The antibody Fv in this example covers a largely hydrophobic surface on the MRH domain of human glucosidase 2 subunit beta. Aromatic rings, prolines and aliphatic side chains make up much of the site, along with lysines and both ends of the domain's chain.

Target sequence: SQCYELTTNEYVYRLCPFKLVSQKPKLGGSPTSLGTWGSWIGPDHDKFSAMKYEQGTGCWQGPNRSTTVRLLCGKETMVTSTTEPSRCEYLMELMTPAACPE

Starting design: VH: QVQLQQSGPRLVRPSQTLSLTCAISGDSVSTSGAFWSWIRQSPSRGLEWLGRTYYRSSWSNDYAVSVKSRITVNPDTSRNQFTLQLNSVTPEDTALYYCARDFRGTFPLSLIFLYWGQGTLVTVSS VL: QSALTQPASVSGSPGQSITISCTGTSSDVASLEFLSWYQQHPDKAPKVLLYEVSKRASGVSSRFSGSKSGNTASLTISGLQAEDQADYHCSSIADLTSSVFGGGTKLTVL

Predicted complex (target, then binder):
């Protein structure tokens, strides 16, 4: 199976669909789990537009790490963005042709 | 109604390229929303999806990890067909090869192989 | 090994109900929500029976039904008939861009 990575200044983020989201320090070190596959959580009219990965590594003064992965239409499958809008709650964007409308 | 007709050689020598063609009638290879796949079947491995080509504003491909380094699936819009090329074959590539067209279910990621070609048994041996 | 595991064989008598399982494995997880079932008679291409777990393809008898629970999807054939003797394959997506098939189950009608 295939995993997708995004390298930032500080971390390499890795999405393995239906398995795990993780982060690893760019300069070395062990990966930290940002969540394991949970469920599809898109809105009622578009349920399969977002994946939820949850029950990741524990977080000081925050919830256990979790990640929402938004699926967006694009020409190839790749992770384009990973942010942490709330403490230990991550938002990842994945482009893929499979998400494009007809 | 969509029909898929396969053609290509049935014997290929090791290290050569396996090439098959799937001609489409009743639909266009460039139809938006369609995926055009190659699937093979052998006694030891059962059914194996190999790869696909499809049009979404431009042509795209997805390939199975196991063959990704050796496979190419190409559309041919002028002849309304698509092809399989599998390089550097070994006897383990001996199989019954099918082309298939999906239709989409209610969910955008649902792939259902509704239309299948007749199958081509390809033997790889010296 | 395949990401989807099926028993190698199942048997039943005419008129009985039988169930064929398809279980996701840890090595290549597939989303069971998009799982399809195919019937294949000897020397023929597979024919889709069910898609998205439980939806019947056009023209497929209501004797074929599907469900899932946990990490296992099931195909149930009720009122078993001689012509149901065939191979049955499950399939789903893997890694968002690939399809994967189970190993197949040979159904024998006794």
């Amino acid at each position: 199976s295939q995993c997708y990575e995004l390298t930032t200044n500080e971390y390499v983020y890795r999405l393995c669909p239906f398995k795990l989201v993780s982060q690893k320090p760019k300069l070395g070190g062990s990966p930290t789990s940002l969540g394991t596959w949970g469920s599809w959580i898109g809105p009622d009219h578009d349920k399969f537009s977002a994946m939820k990965y949850e029950q990741g590594t524990g977080c000081w003064q925050g919830p256990n790490r979790s990640t929402t992965v938004r699926l967006l239409c694009g020409k190839e499958t790749m992770v384009t963005s990973t942010t942490e809008p709330s403490r230990c709650e991550y938002l990842m964007e994945l482009m893929t042709p499979a998400a494009c409308p007809e | 109604q969509v029909q898929l007709q396969q053609s290509g050689p049935r014997l290929v020598r090791p290290s050569q390229t396996l090439s098959l063609t799937c001609a489409i009638s009743g639909d266009s290879v460039s139809t938006s929303g369609a995926f055009w796949s190659w699937i093979r079947q052998s006694p030891s491995r059962g059914l194996e999806w190999l790869g696909r080509t499809y049009y979404r504003s431009s042509w795209s491909n997805d390939y199975a990890v196991s063959v990704k380094s050796r496979i190419t699936v190409n559309p041919d819009t002028s002849r309304n067909q698509f092809t399989l090329q599998l390089n550097s074959v070994t006897p383990e590539d001996t199989a019954l090869y099918y082309c298939a067209r999906d239709f989409r279910g209610t969910f955008p990621l649902s792939l259902i192989f509704l239309y299948w070609g007749q199958g081509t048994l390809v033997t790889v041996s010296s | 090994q395949s990401a989807l595991t099926q028993p190698a064989s199942v048997s039943g008598s005419p008129g009985q109900s039988i169930t064929i399982s398809c279980t996701g494995t840890s090595s290549d997880v597939a989303s069971l929500e998009f799982l399809s079932w195919y019937q294949q008679h000897p020397d023929k291409a597979p024919k889709v029976l069910l898609y998205e777990v439980s939806k019947r393809a056009s023209g497929v008898s209501s004797r074929f039904s599907g469900s899932k629970s946990g990490n296992t999807a099931s195909l149930t054939i009720s009122g078993l008939q001689a012509e149901d003797q065939a191979d049955y394959h499950c399939s789903s997506i893997a890694d968002l861009t690939s399809s994967v098939f189970g190993g197949g189950t040979k159904l024998t009608v006794l």

Binder residues carry the prefix H: (heavy chain) or L: (light chain), and target residues carry none. Numbering runs sequentially along each chain and follows no antibody scheme. All structures and binding outcomes here are computed, with nothing measured in the laboratory.

At the start, L:Leu96 lies against Pro17, Phe18, Met51 and Leu71, while its neighbor L:Asp95 hydrogen-bonds to Gln2 and Tyr4. L:Glu33, L:Phe34 and H:Phe107 gather around Phe48, and the heavy chain also reaches Pro97, Ala98 and Glu102. Each trial alters the incumbent, the best design so far.

Trial 1 makes L:S27Y+L:V29Y+L:E33F. According to the prediction, this variant binds about as well as the incumbent, which stays. L:Tyr27 trades a backbone hydrogen bond to Lys19 for packing, L:Tyr29 reaches Trp37, and L:Phe33 adds Trp40. However, L:Leu96 leaves Phe18 and Met51, which may cancel the aromatic gains.

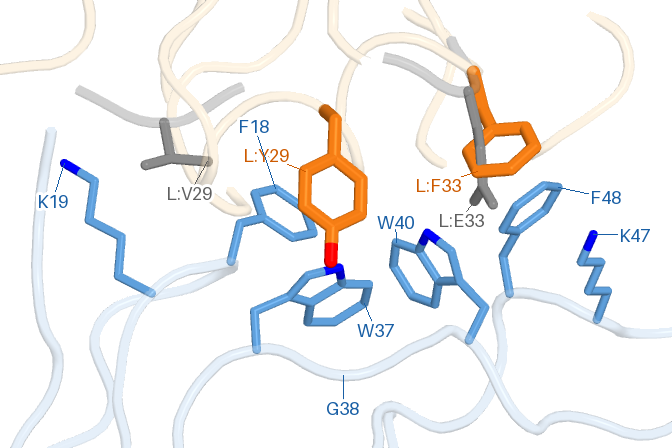
L:E33F and L:V29Y, with old side chains in gray, new ones in orange, and target residues including Trp37, Trp40 and Phe48 in blue. Throughout, dashed lines are the polar contacts of just the one model drawn; the description keeps to bonds found in a majority of the models.

With H:S32H+H:F107I+L:E33L+L:L96F in trial 2, predicted binding is essentially unaffected, and the changes are dropped. H:Ile107 and L:Leu33 still meet Phe48, and L:Phe96 exchanges Phe18 for Leu94 as the binder shifts. These patches seem to accept other hydrophobic shapes.

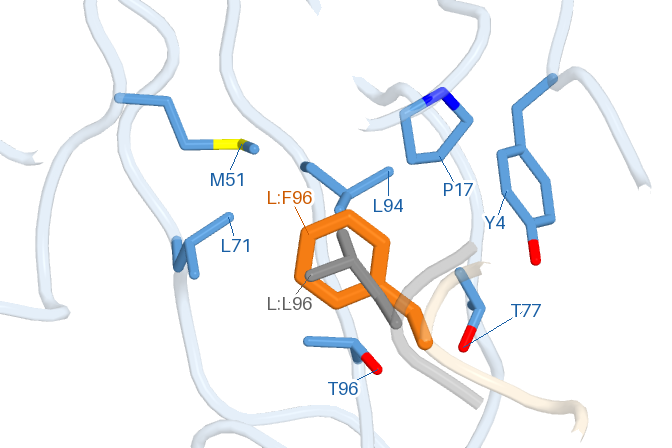
L:L96F among Pro17, Met51, Leu71 and Leu94.

Swapped into the incumbent in trial 3, H:G33N+L:S27Q+L:F34Y impairs modelled binding. L:Tyr34 adds a hydrogen bond to Trp40, and L:Gln27 adds packing against Lys19. Yet the binder moves, separating H:Tyr54 from Pro97, H:Leu109 from Ala98 and L:Ser31 from Phe18. The new bond apparently cannot repay the lost packing.

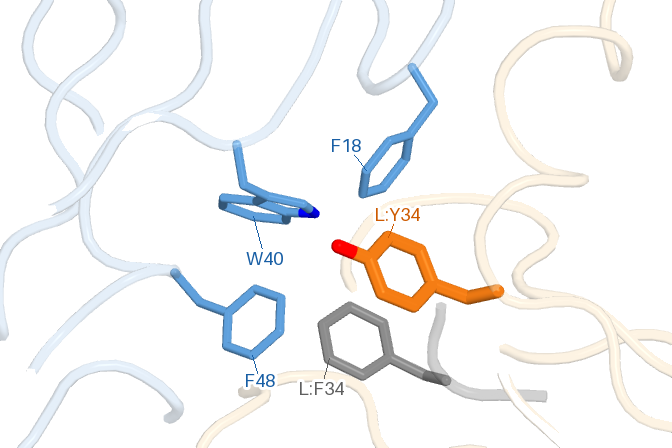
L:F34Y beside Phe18, Trp40 and Phe48.

Trial 4 assesses H:Y54F+H:R56F+H:F107N+L:A94G, whose predicted binding is far weaker than the incumbent's. The changes alter the ring against Pro97, remove a charge near Cys100 and replace an aromatic partner of Phe48 with an amide. No reliable complex emerges, so contacts cannot identify the cause.

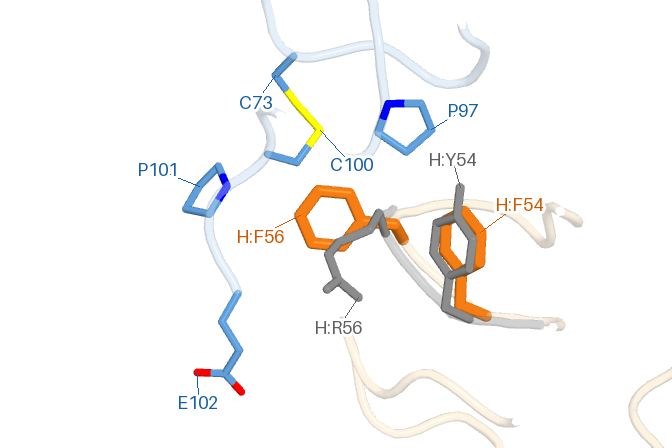
H:R56F and H:Y54F near Pro97, Cys100 and Pro101.

Computationally, the binder carrying H:P108G+L:L32M+L:I93L in trial 5 binds comparably to the incumbent and is not kept. In a shifted orientation, the heavy chain gains hydrogen bonds to Lys75, but L:Ser31, L:Leu93 and L:Leu96 all lose hold of Phe18. One chain's gain may offset the other's loss.

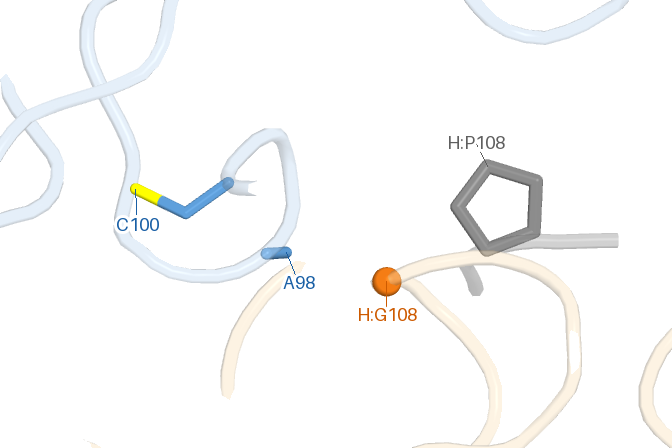
H:P108G beside Ala98 and Cys100.

Trial 6 makes L:D28E+L:D95W+L:L96Y, which is predicted to bind far worse, with no dependable placement on the target. L:Asp95 and L:Leu96 normally fit against Gln2, Pro17 and the hydrophobic patch, and larger rings at both positions may crowd that fit.

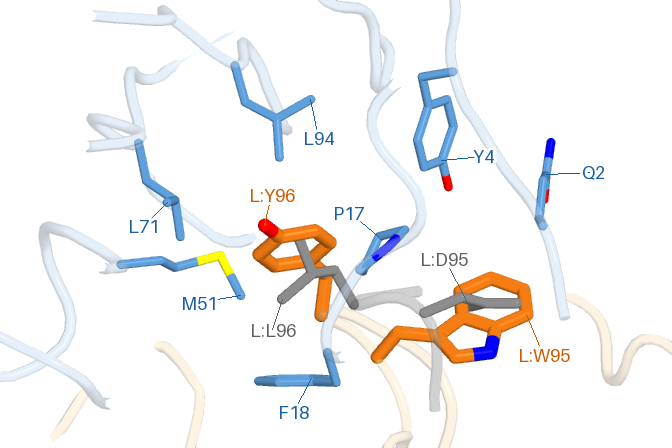
L:L96Y and L:D95W with Gln2, Tyr4, Pro17 and Phe18.

With H:Y54I+H:R56V+H:R104N in trial 7, computed binding suffers. H:Ile54 keeps Pro97, H:Val56 meets Cys100, and H:Asn104 replaces the arginine's packing against Glu102 with a backbone hydrogen bond. Removing two positive charges near the acidic chain end may be costly, although H:Arg101 forms a new salt bridge there.

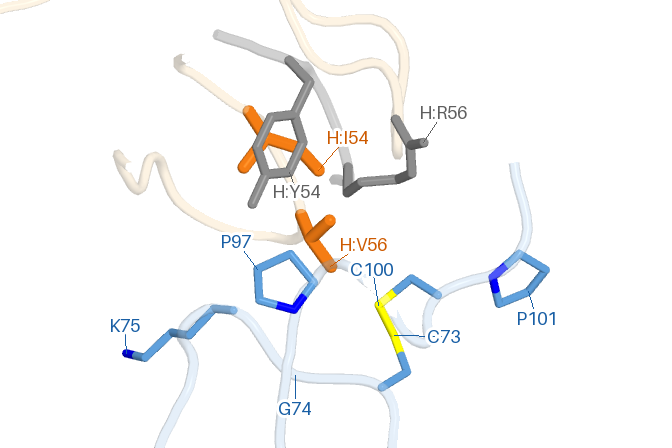
H:R56V and H:Y54I near Lys75, Pro97 and Cys100.

Introduced in trial 8, H:P108G+L:A30V+L:I93L boosts predicted binding and gives a new incumbent. L:Leu93 holds Phe18, H:Phe35 gains Pro97, and H:Tyr54 and H:Ser58 hydrogen-bond to Lys75. Trial 5 differs only in having L:L32M in place of L:A30V. Neither position steadily touches the target, so the difference is probably indirect, perhaps a loop shape that lets both chains engage at once.

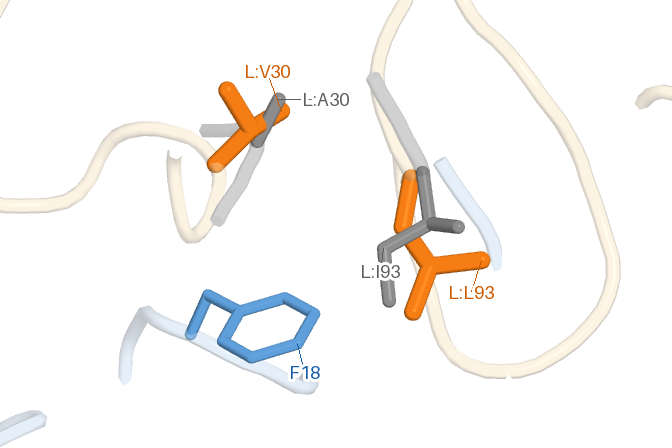
L:I93L and L:A30V with Phe18.

Trial 9 assesses H:R104I+L:F34I+L:T97Q, and modelled binding is far weaker than the new incumbent's. Both light-chain positions keep their partners. H:Ile104 still reaches Glu102 but lacks the arginine's hydrogen bond to the Cys100 backbone, and the bonds to Lys75 also disappear. These polar losses plausibly contribute.

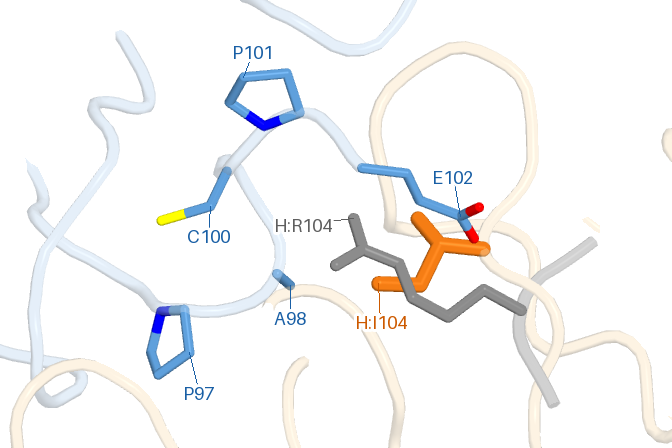
H:R104I beside Cys100, Pro101 and Glu102.

Computationally, the binder carrying L:S31I+L:E33I+L:D95S in trial 10 binds much less favorably and finds no convincing orientation. Isoleucine cannot reproduce the side-chain hydrogen bonding of L:Ser31, a partner of Trp40, and serine may be too short to replace L:Asp95 at Gln2.

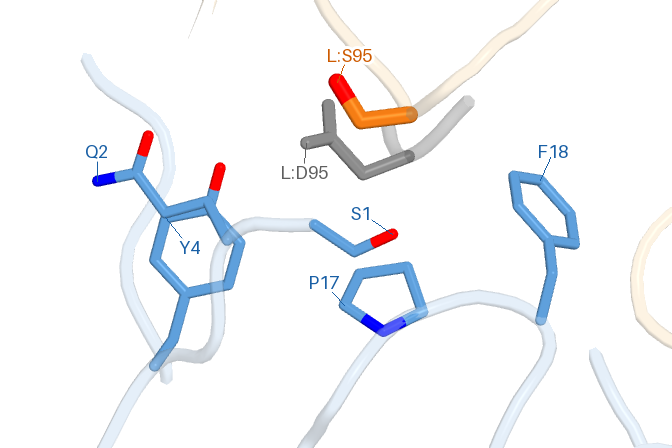
L:D95S near Gln2, Tyr4 and Pro17.

Trial 11 makes H:R104N+L:D95W+L:L96V. According to the prediction, it binds far worse, and its placement is uncertain. The partners of Cys100, Gln2 and Pro17 are replaced together, so both chains probably lose their footing.

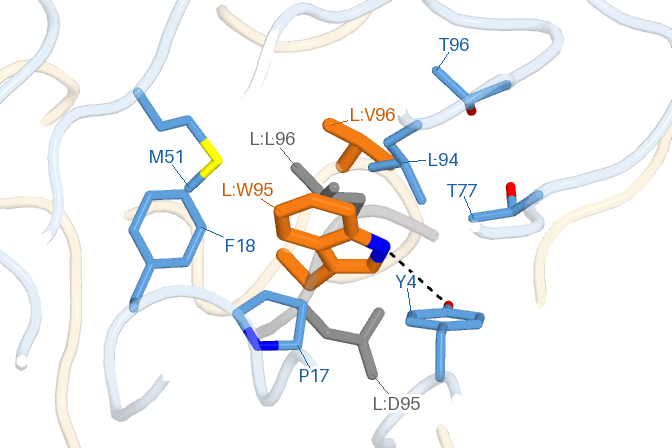
L:D95W and L:L96V with Tyr4, Pro17, Phe18 and Leu94.

With H:S58Q+H:R104I+L:D95M+L:T97W in trial 12, predicted binding suffers severely, leaving no trustworthy complex. The original residues hydrogen-bond to Lys75, Cys100, Gln2 and Tyr4, respectively. Their mostly hydrophobic replacements seem ill suited to those polar groups.

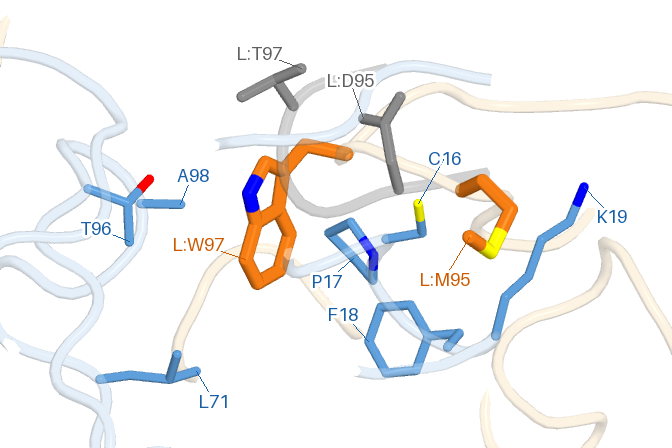
L:D95M and L:T97W near Pro17, Phe18 and Leu71.

Swapped into the incumbent in trial 13, H:D102S+H:F107G+H:G108P greatly impairs modelled binding. H:Gly107 gives up Phe48, while H:Phe35 leaves Pro97 and H:Tyr54 leaves Lys75. A flexible glycine beside the restored, rigid proline may reshape the loop and unseat the heavy chain.

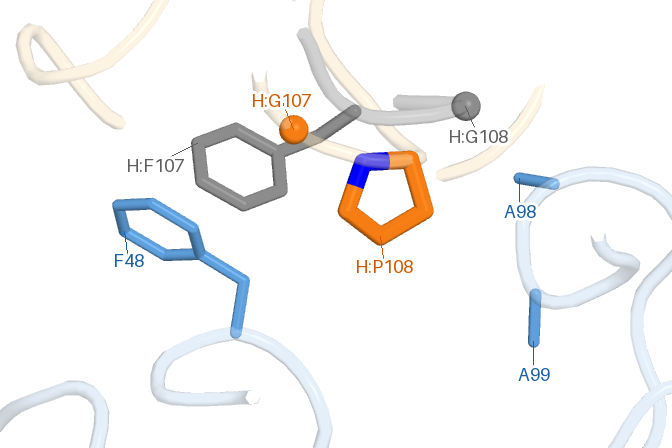
H:G108P and H:F107G beside Phe48, Ala98 and Ala99.

Trial 14 assesses H:S58E+L:F34G+L:A94I, whose computed binding is far weaker. H:Glu58 forms a salt bridge with Lys75 and L:Ile94 meets Ser1, but L:Gly34 has no side chain to cover Trp40 and Phe48. That gap, together with lost heavy-chain contacts, probably outweighs the added charge pair.

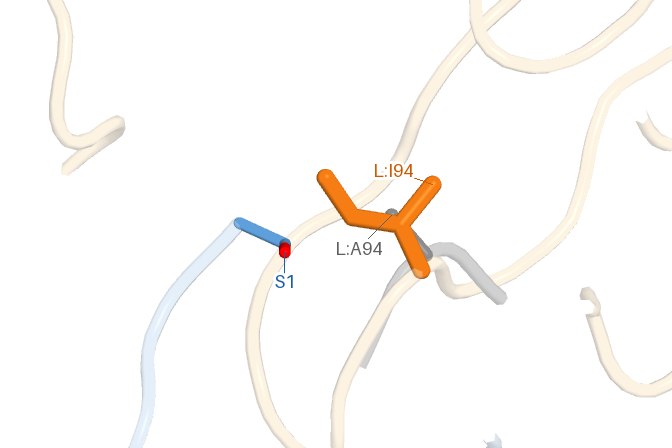
L:A94I beside Ser1.

Computationally, the binder carrying H:Y54F+H:F107S+L:L32M+L:F34L in trial 15 binds more favorably and becomes the incumbent. H:Phe54 keeps Pro97 without the tyrosine's bond to Lys75, and H:Ser107 only grazes Phe48. L:Leu34 retains Trp40 and Phe48, while L:Glu33 gains Trp40 and L:Glu52 gains Phe48. Smaller side chains may let the light chain settle around these rings, though no single change can be credited.

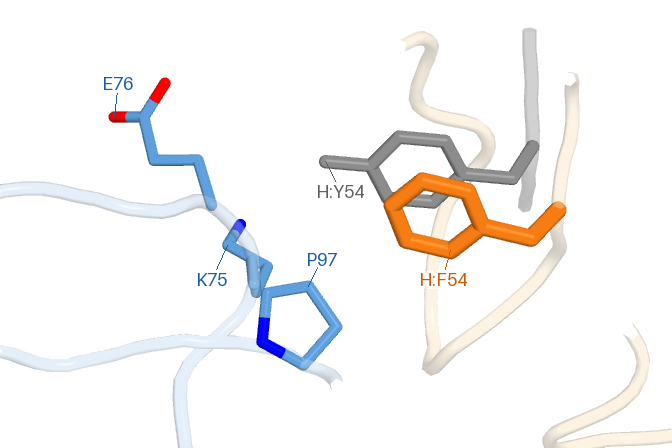
H:Y54F with Lys75, Glu76 and Pro97.

Trial 16 makes H:D102S+H:T106S+H:L111T, which is predicted to bind slightly better and is carried forward. H:Ser106 brushes Phe48 as the threonine does, and the other two positions make no lasting contact. Elsewhere, L:Val29 moves from Ser1 to Phe18 and L:Leu34 leaves Trp40. The contacts do not clearly explain the small gain.

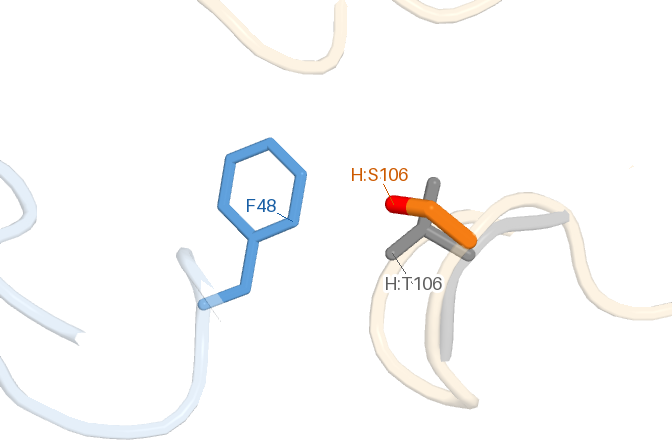
H:T106S beside Phe48.

With H:F35Y+H:F54W+H:S58D+L:D95W in trial 17, predicted binding suffers. H:Trp54 keeps Pro97, but H:Tyr35 loses it, and H:Asp58 lacks the Lys75 bond that serine has regained in the incumbent. L:Trp95 preserves the main-chain bond to Tyr4 but drops the bond to Gln2. Tryptophan can evidently fit here without doing all the work of aspartate.

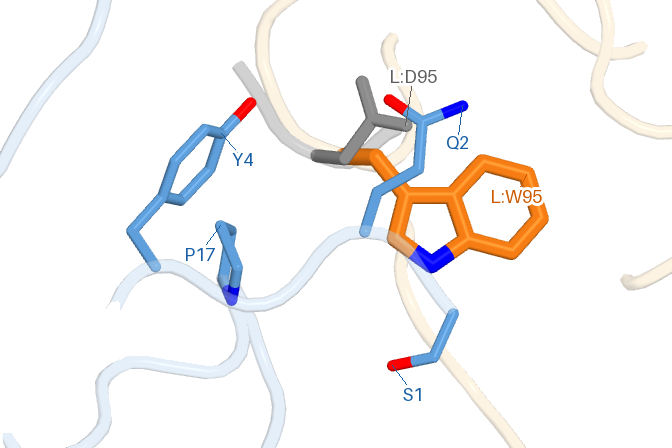
L:D95W with Ser1, Gln2, Tyr4 and Pro17.

The best design combines the changes of trials 8, 15 and 16. Its interface is modelled with confidence, and it is predicted to bind far better than the start.

Final design: VH: QVQLQQSGPRLVRPSQTLSLTCAISGDSVSTSGAFWSWIRQSPSRGLEWLGRTFYRSSWSNDYAVSVKSRITVNPDTSRNQFTLQLNSVTPEDTALYYCARSFRGSSGLSTIFLYWGQGTLVTVSS VL: QSALTQPASVSGSPGQSITISCTGTSSDVVSMELLSWYQQHPDKAPKVLLYEVSKRASGVSSRFSGSKSGNTASLTISGLQAEDQADYHCSSLADLTSSVFGGGTKLTVL

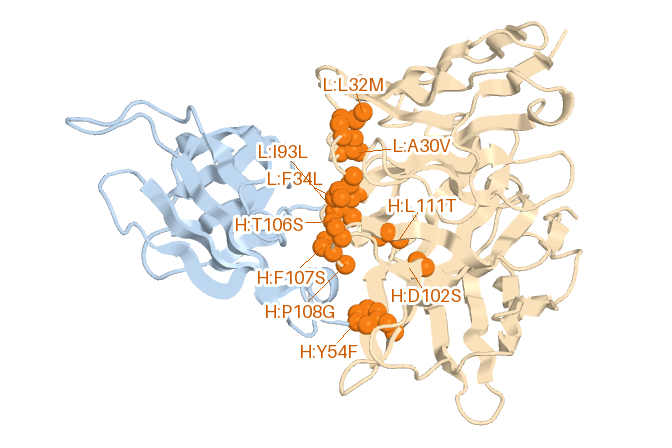
The whole final complex, with the target in pale blue, the binder in pale orange and side chains that differ from the start as orange spheres.

Against this target, the predictions favor moderately sized hydrophobic side chains over the aromatic patches. L:Leu96 covers Pro17, Phe18, Met51 and Leu94, with L:Val29 and L:Leu93 also on Phe18. H:Leu109 spans Trp40, Phe48, Leu71 and Ala98, with L:Leu34 also on Phe48. Pro97 takes the rings of H:Phe35 and H:Phe54. Small residues suit the heavy-chain loop, where H:Ser107 meets Phe48 and H:Gly108 bonds backbone to backbone with Ala98.

Around this packing, the predictions favor particular polar partners: L:Asp95 for the Gln2 backbone, L:Ser31 for Trp40, L:Glu33 for Lys47, H:Ser58 for Lys75, and H:Arg56 and H:Arg104 for the tail from Cys100 to Glu102. They disfavor every variant that replaces L:Asp95 or either of those arginines, or that puts glycine at H:107 or L:34. Because these changes always come with others, they are best treated as risks to avoid, with their individual costs unknown.